Biochemist: A lysine at the end of a helix, ringed by an antibody's light chain, marks this site on small ribosomal subunit protein bS16.

The target is: MLMIRLSRRGARKQPHYRIVVIEKDRARDGRSVEVVGTYNPRTNPGSIELKRERVEYWVSKGAQMSDRVKKLWDKTPAAPASVA

The starting Fv is: VH: QVQLVQSGAEVKKPGSSVKVSCKASGGSFSSVIIHWVRQAPGQGLEWMGGIFPTDGFTDYNQRFKGRVTITADESTSTAYMELSSLRSEDTAVYYCARIKFSLFRKTQEDYWGQGTLVTVSS VL: DIVMTQTPLSLSVTPGQPASISCRSSQSILTVFGIYMLHWYLQKPGQSPQLLIYFASNRYSGVPDRFSGSGSGTDFTLKISRVEAEDVGVYYCMQGFGGSDTFGQGTKLEIK

Predicted starting complex, target first:
Amino acid sequence: MLMIRLSRRGARKQPHYRIVVIEKDRARDGRSVEVVGTYNPRTNPGSIELKRERVEYWVSKGAQMSDRVKKLWDKTPAAPASVA
Amino acid sequence: QVQLVQSGAEVKKPGSSVKVSCKASGGSFSSVIIHWVRQAPGQGLEWMGGIFPTDGFTDYNQRFKGRVTITADESTSTAYMELSSLRSEDTAVYYCARIKFSLFRKTQEDYWGQGTLVTVSS
Amino acid sequence: DIVMTQTPLSLSVTPGQPASISCRSSQSILTVFGIYMLHWYLQKPGQSPQLLIYFASNRYSGVPDRFSGSGSGTDFTLKISRVEAEDVGVYYCMQGFGGSDTFGQGTKLEIK
Repeated sequence: MLMIRLSRRGARKQPHYRIVVIEKDRARDGRSVEVVGTYNPRTNPGSIELKRERVEYWVSKGAQMSDRVKKLWDKTPAAPASVA
Repeated sequence: QVQLVQSGAEVKKPGSSVKVSCKASGGSFSSVIIHWVRQAPGQGLEWMGGIFPTDGFTDYNQRFKGRVTITADESTSTAYMELSSLRSEDTAVYYCARIKFSLFRKTQEDYWGQGTLVTVSS
Repeated sequence: DIVMTQTPLSLSVTPGQPASISCRSSQSILTVFGIYMLHWYLQKPGQSPQLLIYFASNRYSGVPDRFSGSGSGTDFTLKISRVEAEDVGVYYCMQGFGGSDTFGQGTKLEIK
């Protein structure tokens, strides 16, 4: 089962996260399928960068979202439609 | 209006390769997936793979096991599908399709090329 | 791969009468957002496939309202309330949920 979850990067007391697509039940930060964003909780407000179309792709392919990622997803606006 | 125009029919010998092009006009090439689907004579549709042209991310049907390579050139709005080690079973019409199924918007995109007949015979 | 099974594989319908095509997936195709990744296509004779229904029940732009889709779980249905001559062709269900997209075998619709 594919899962979209946070993968910790950065110092123990200064966390910085990547948002990754990974096989469920892999050991801590095993091989990821793709990095689809970043989250820095140290900024005010916390900095969230999501490749929303990449997340949508993986969700459409059956990926689950951790509760933390779903919360971050709900906080980020959809990008405006591109002009042709 | 979005249009996908594919390269012309080809006749190939077993063991060779074919590269089919798909040129898009009338829309952004960067926010969609370009899919390749084939249809053997009298048969149903078979998905081969797809590409996100913006970053080149590809996803392939495992049944082709590395025989298919999908690429895109965003500057020319053209996608390519190359199928190697051709066999007679690869005789089919090959379609490209520009598809966007948005989970959160009601406007979807689904546009198909005219198809390219590839015939593999000795 | 997720297998999509269509029934019937062939359908002969008098103009003006309803038609119904079933599609069953071998496993769930429901996303975490509660959206079924189930689509219906029509391939008219000599043409490329065209989308009719996306996400199980939504009509694509320009599709007549005589076409409707429904279903839940693994069982999905395409209905045509009044078949017209232009509806002739092969109907495919397709799932985009699994690793590879897969199509049903197709249902050929003909006019009696």

How do they meet?

Structural biologist: Binder residues are labelled heavy or light, numbered sequentially along each chain; the rest are the target's. Your lysine, Lys61, salt-bridges to light Asp101 and hydrogen-bonds to the backbones of light Gly96 and Gly98. CDR-L1 gathers around Val59, while heavy loops cover Glu56 and Tyr57. All structures and outcomes here are computed, with no experimental confirmation.

Biochemist: Is binding worse or better with heavy S31N + heavy F104N + light S100W?

Structural biologist: Worse, by prediction. Heavy Phe104 in CDR-H3 lies against Glu56 and Trp73, whereas heavy Ser31 only grazes Glu53 and light Ser100 has no steady partner. Lost aromatic packing is a plausible cause, but the candidate cannot be placed reliably.

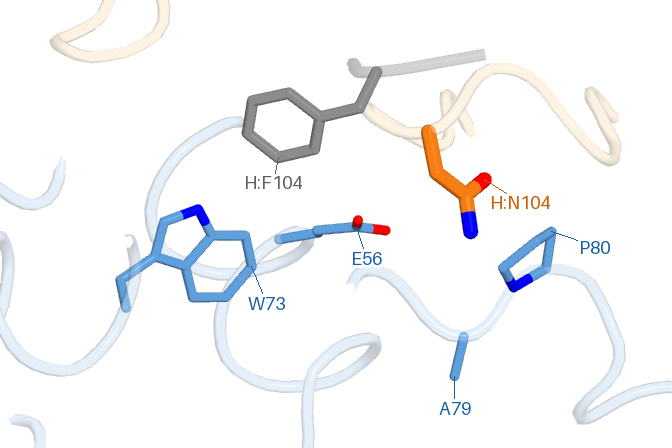
Heavy F104N near Glu56 and Trp73, with the old side chain gray, the new one orange and target residues blue. Only one of the repeated predictions is pictured each time, with dashes for its possible hydrogen bonds; the text counts only contacts that most of the models share.

Biochemist: Does heavy D55Q + light V32L make the association less stable?

Structural biologist: No, it is modelled as more stable, and this becomes the running best. Heavy Asp55 in CDR-H2 sits near the likewise negative Glu34; glutamine replaces that likely repulsion with a hydrogen bond. Light Leu32 keeps valine's Val59 and Gln64 contacts but drops Met65. Neither swap can take sole credit.

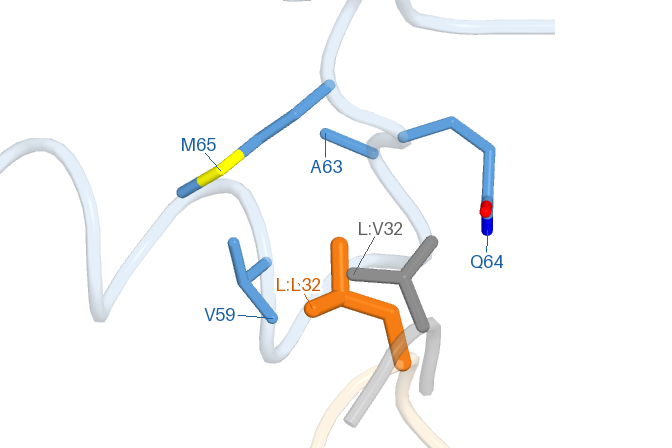
Light V32L near Val59, Gln64 and Met65.

Biochemist: What does light T31V + light G99E do to binding strength?

Structural biologist: Predicted strength falls sharply. Light Thr31 rests on Val59 and Ser60, and light Gly99 skims Lys61. No dependable pose emerges, so the lost hydroxyl and a crowded CDR-L3 are only suspects.

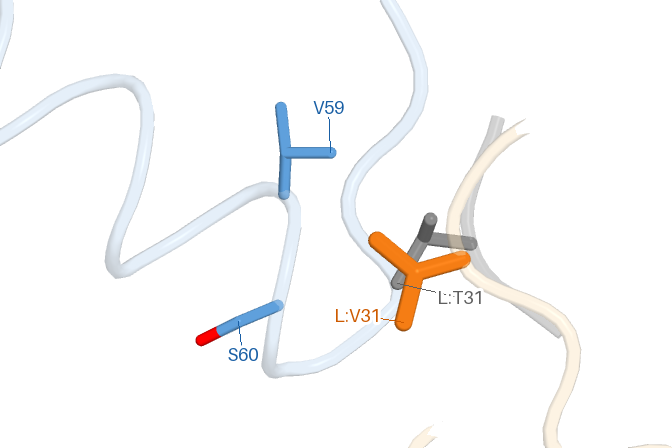
Light T31V overlaid on the earlier pose, near Val59 and Ser60.

Biochemist: True or false: light M37T + light G98D binds less tightly than the running best.

Structural biologist: True, far less tightly in the prediction. Light Met37 touches Ser60, and the light Gly98 backbone bonds to Lys61. The new arrangement is uncertain, but threonine has less reach, and aspartate may distort a backbone shape that glycine permits.

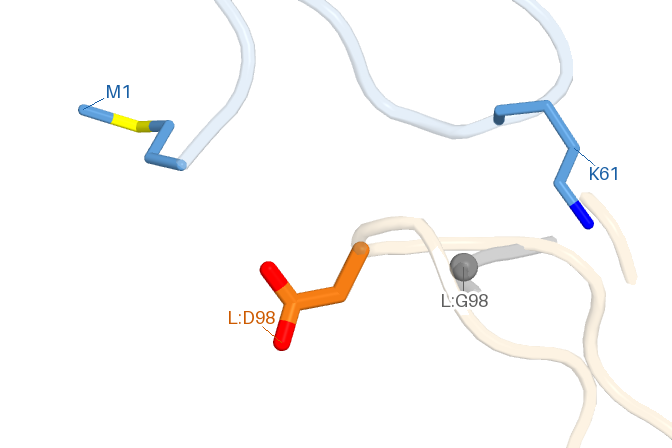
Light G98D with Met1 and Lys61.

Biochemist: Would I regret ordering light G96Q + light F97T?

Structural biologist: Probably; expected binding gets much worse. Light Gly96 holds Lys61 through its backbone, and light Phe97 covers Gly62. Without a trustworthy pose, I can only infer that adding a side chain and removing a ring spoils this loop's fit.

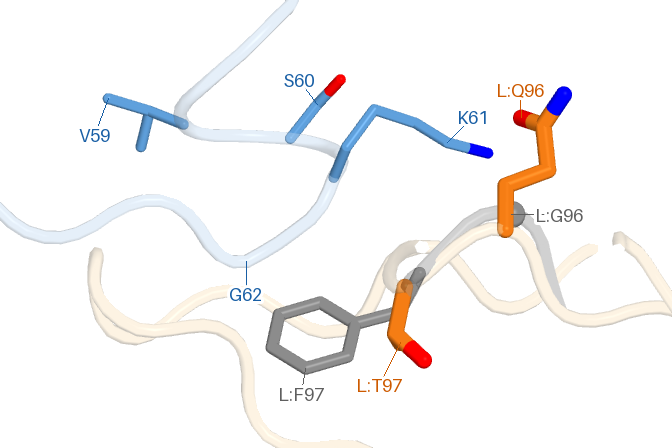
Light G96Q + light F97T overlaid on the earlier pose, near Lys61 and Gly62.

Biochemist: Is binding preserved, improved or reduced with heavy I33R + heavy F57L?

Structural biologist: Improved, as computed, so both swaps carry forward. Heavy Arg33 in CDR-H1 keeps isoleucine's contact with Tyr57 but brings positive charge near Lys61. Heavy Phe57 lies against Val33 and Trp58, while leucine merely brushes Glu34, Arg54 and Trp58. These contacts don't explain the gain.

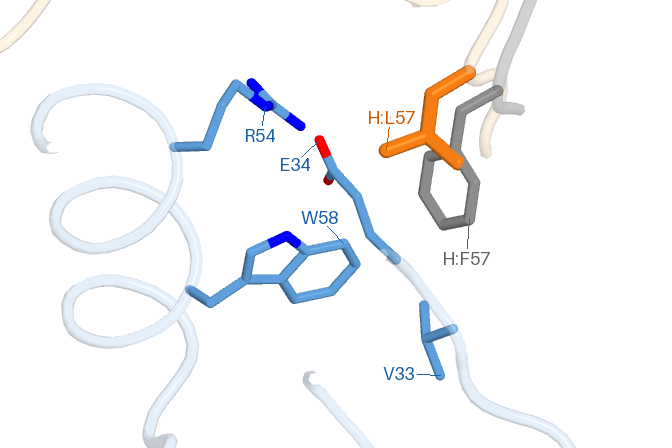
Heavy F57L near Val33, Glu34, Arg54 and Trp58.

Biochemist: Is binding worse or better with heavy I99T + light T31N + light Y60F?

Structural biologist: Much worse, in the model. Heavy 99 and light 60 make no steady target contact before or after. Light Asn31 keeps Val59 but loses Ser60, and light Phe97 slips off Lys61, modest changes for so large a drop.

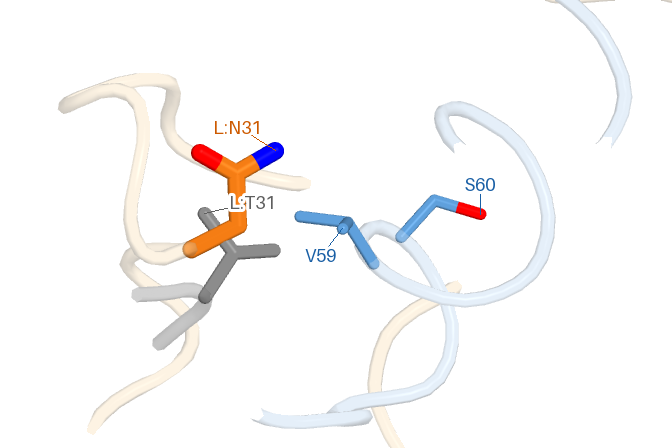
Light T31N near Val59 and Ser60.

Biochemist: Does heavy R33D + heavy L103V make the association less stable?

Structural biologist: Yes, predicted stability drops steeply. Heavy Arg33 leans on Tyr57, and heavy Leu103 on Glu56 and Val59. The candidate has no reliable placement; perhaps shorter side chains sacrifice packing, however attractive an acid near Lys61 looks.

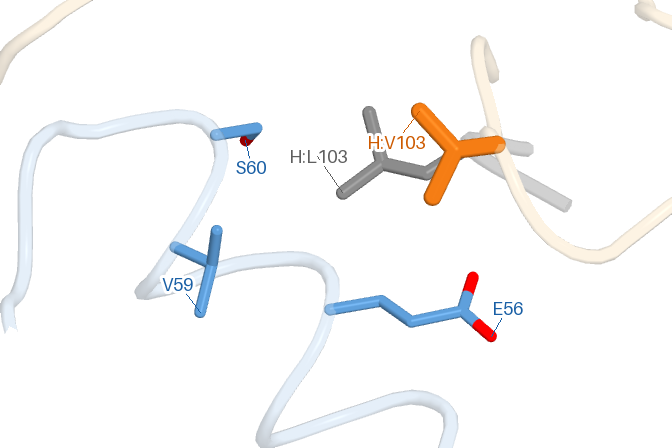
Heavy L103V overlaid on the earlier pose, near Glu56, Val59 and Ser60.

Biochemist: How does heavy S31G + heavy R33I affect binding strength?

Structural biologist: Computed strength decreases. Glycine gives up serine's faint touch on Glu53, isoleucine still meets Tyr57, and heavy Ser102 gains a hydrogen bond to Glu56. With the charge conflict near Lys61 also gone, the contacts don't account for the decline.

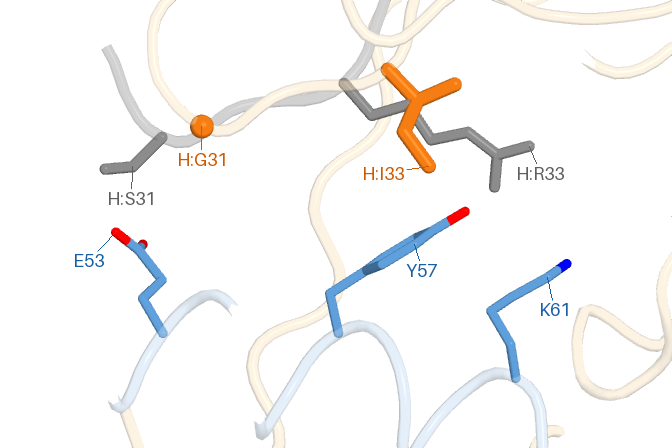
Heavy S31G + heavy R33I near Glu53, Tyr57 and Lys61.

Biochemist: True or false: light F97D + light G98E binds less tightly than the running best.

Structural biologist: True; modelled binding is far weaker. Light Phe97 covers Lys61 and Gly62, and light Gly98 supplies a backbone bond. No convincing pose results, which suggests acids cannot replace this loop's shape around the lysine.

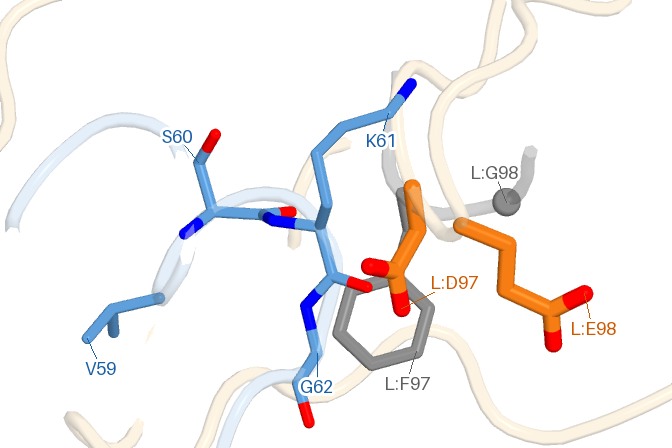
Light F97D + light G98E overlaid on the earlier pose, near Lys61 and Gly62.

Biochemist: Would I regret ordering light I29V + light T31N + light Y60F?

Structural biologist: Not really; predicted binding is about the same, and the running best stays. Light Asn31 again keeps Val59 and loses Ser60, while light 29 and 60 still lack steady partners. Light T31N + light Y60F is thus tolerable in this company.

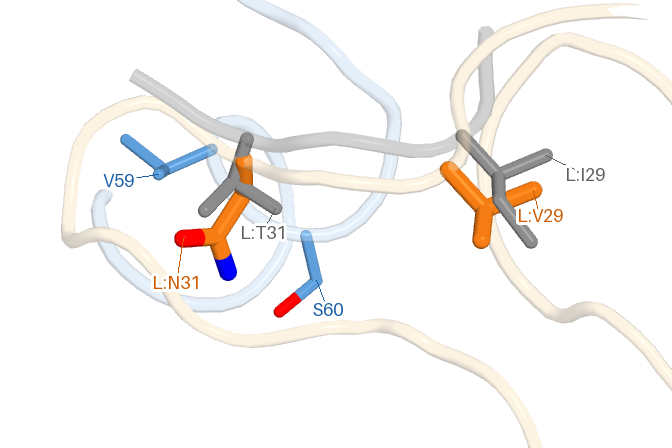
Light I29V + light T31N with Val59 and Ser60.

Biochemist: Is binding preserved, improved or reduced with heavy R105K + light F33L?

Structural biologist: Greatly reduced, by prediction. Heavy Lys105 preserves arginine's salt bridge to Glu53. Light Phe33 spans Val59 and Trp73, but leucine reaches only Val59, so lost ring packing on tryptophan seems the likelier cause.

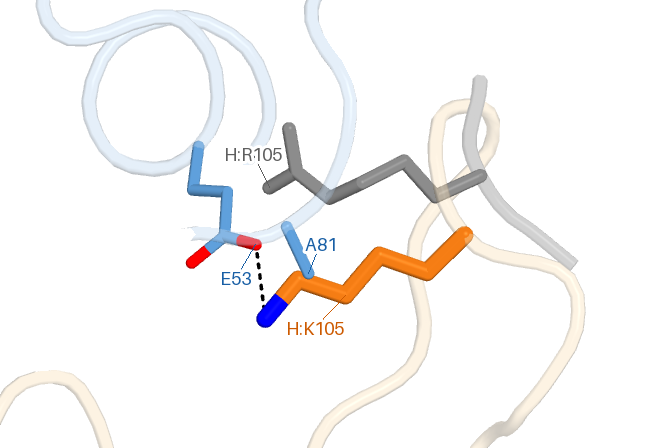
Heavy R105K near Glu53 and Ala81, with the old binder overlaid on the new pose.

Biochemist: Is binding worse or better with heavy R33I + light F33Y?

Structural biologist: Far worse, as modelled. The original residues meet Tyr57 and the Val59–Trp73 patch, respectively; their replacements cannot be located with confidence. Tyrosine's hydroxyl may suit that greasy patch poorly, though heavy R33I could contribute.

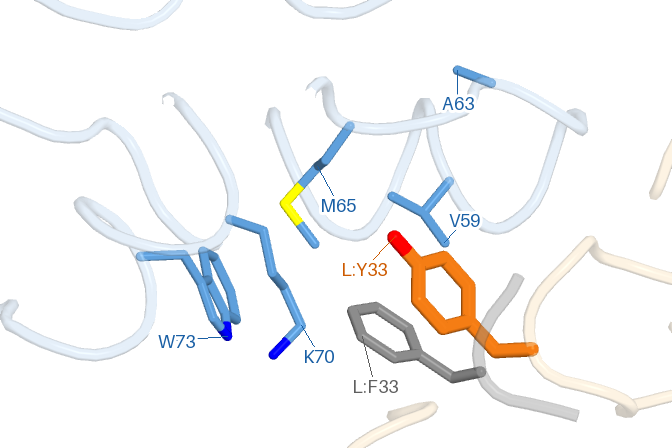
Light F33Y near Val59, Met65 and Trp73.

Biochemist: Does heavy S31R + light D101L make the association less stable?

Structural biologist: Yes, it is predicted to be much less stable. Leucine cannot make light Asp101's salt bridge to Lys61, and arginine adds bulk where heavy Ser31 just reaches Glu53. I suspect the bridge, but the pose is unresolved.

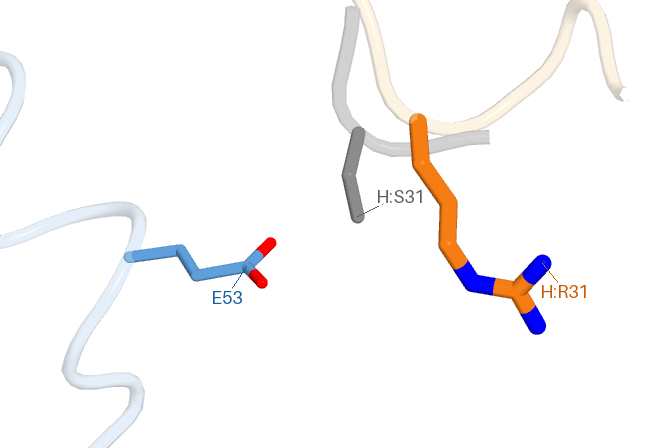
Heavy S31R overlaid on the earlier pose, near Glu53.

Biochemist: What does heavy I99T + heavy Q108Y + light T31N do to binding strength?

Structural biologist: Predicted strength increases, making this the running best. Neither heavy position contacts the target steadily before or after, and light Asn31 holds both Val59 and Ser60. Heavy Phe101 and Leu103 gain Ser60, light Leu32 gains Met65, and heavy Lys100 loses its Glu53 bridge. Since heavy I99T + light T31N fares badly alongside light Y60F, context appears to matter; heavy Tyr108 may reshape CDR-H3.

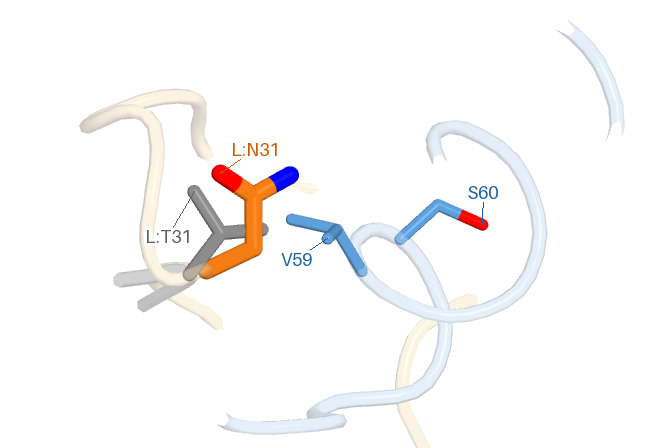
Light T31N beside Val59 and Ser60.

Biochemist: Which design comes out best overall?

Structural biologist: That one, carrying heavy I33R + D55Q + F57L + I99T + Q108Y and light T31N + V32L. Its predicted binding is far better than the start's, with moderate confidence in the interface.

Its sequence is: VH: QVQLVQSGAEVKKPGSSVKVSCKASGGSFSSVRIHWVRQAPGQGLEWMGGIFPTQGLTDYNQRFKGRVTITADESTSTAYMELSSLRSEDTAVYYCARTKFSLFRKTYEDYWGQGTLVTVSS VL: DIVMTQTPLSLSVTPGQPASISCRSSQSILNLFGIYMLHWYLQKPGQSPQLLIYFASNRYSGVPDRFSGSGSGTDFTLKISRVEAEDVGVYYCMQGFGGSDTFGQGTKLEIK

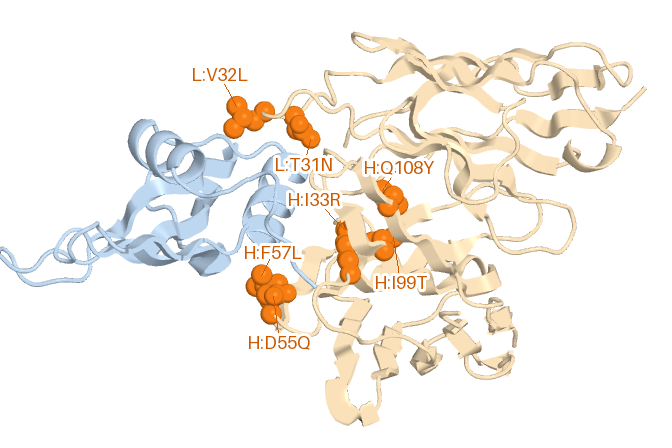
The whole final complex, with the target pale blue, the binder pale orange and side chains that differ from the start as orange spheres.

Biochemist: What does this target want from a binder?

Structural biologist: The predictions favor holding Lys61 with an acid at light 101, glycines at light 96 and 98, and phenylalanine between them. They favor hydrophobic cover for Val59, Met65 and Trp73 from light Leu32 and Phe33, with heavy Leu103 and Phe104 around Glu56. Ser60 suits light Met37 and a small polar residue at light 31. Further along, the preferred combination has heavy Phe52 on Tyr57, arginine at heavy 33, neutral glutamine at heavy 55 and leucine at heavy 57.

They disfavor extra acids at light 97 to 99, smaller residues at heavy 103 and 104, and leucine or tyrosine at light 33. Because the swaps come in groups, each single-position preference remains an inference.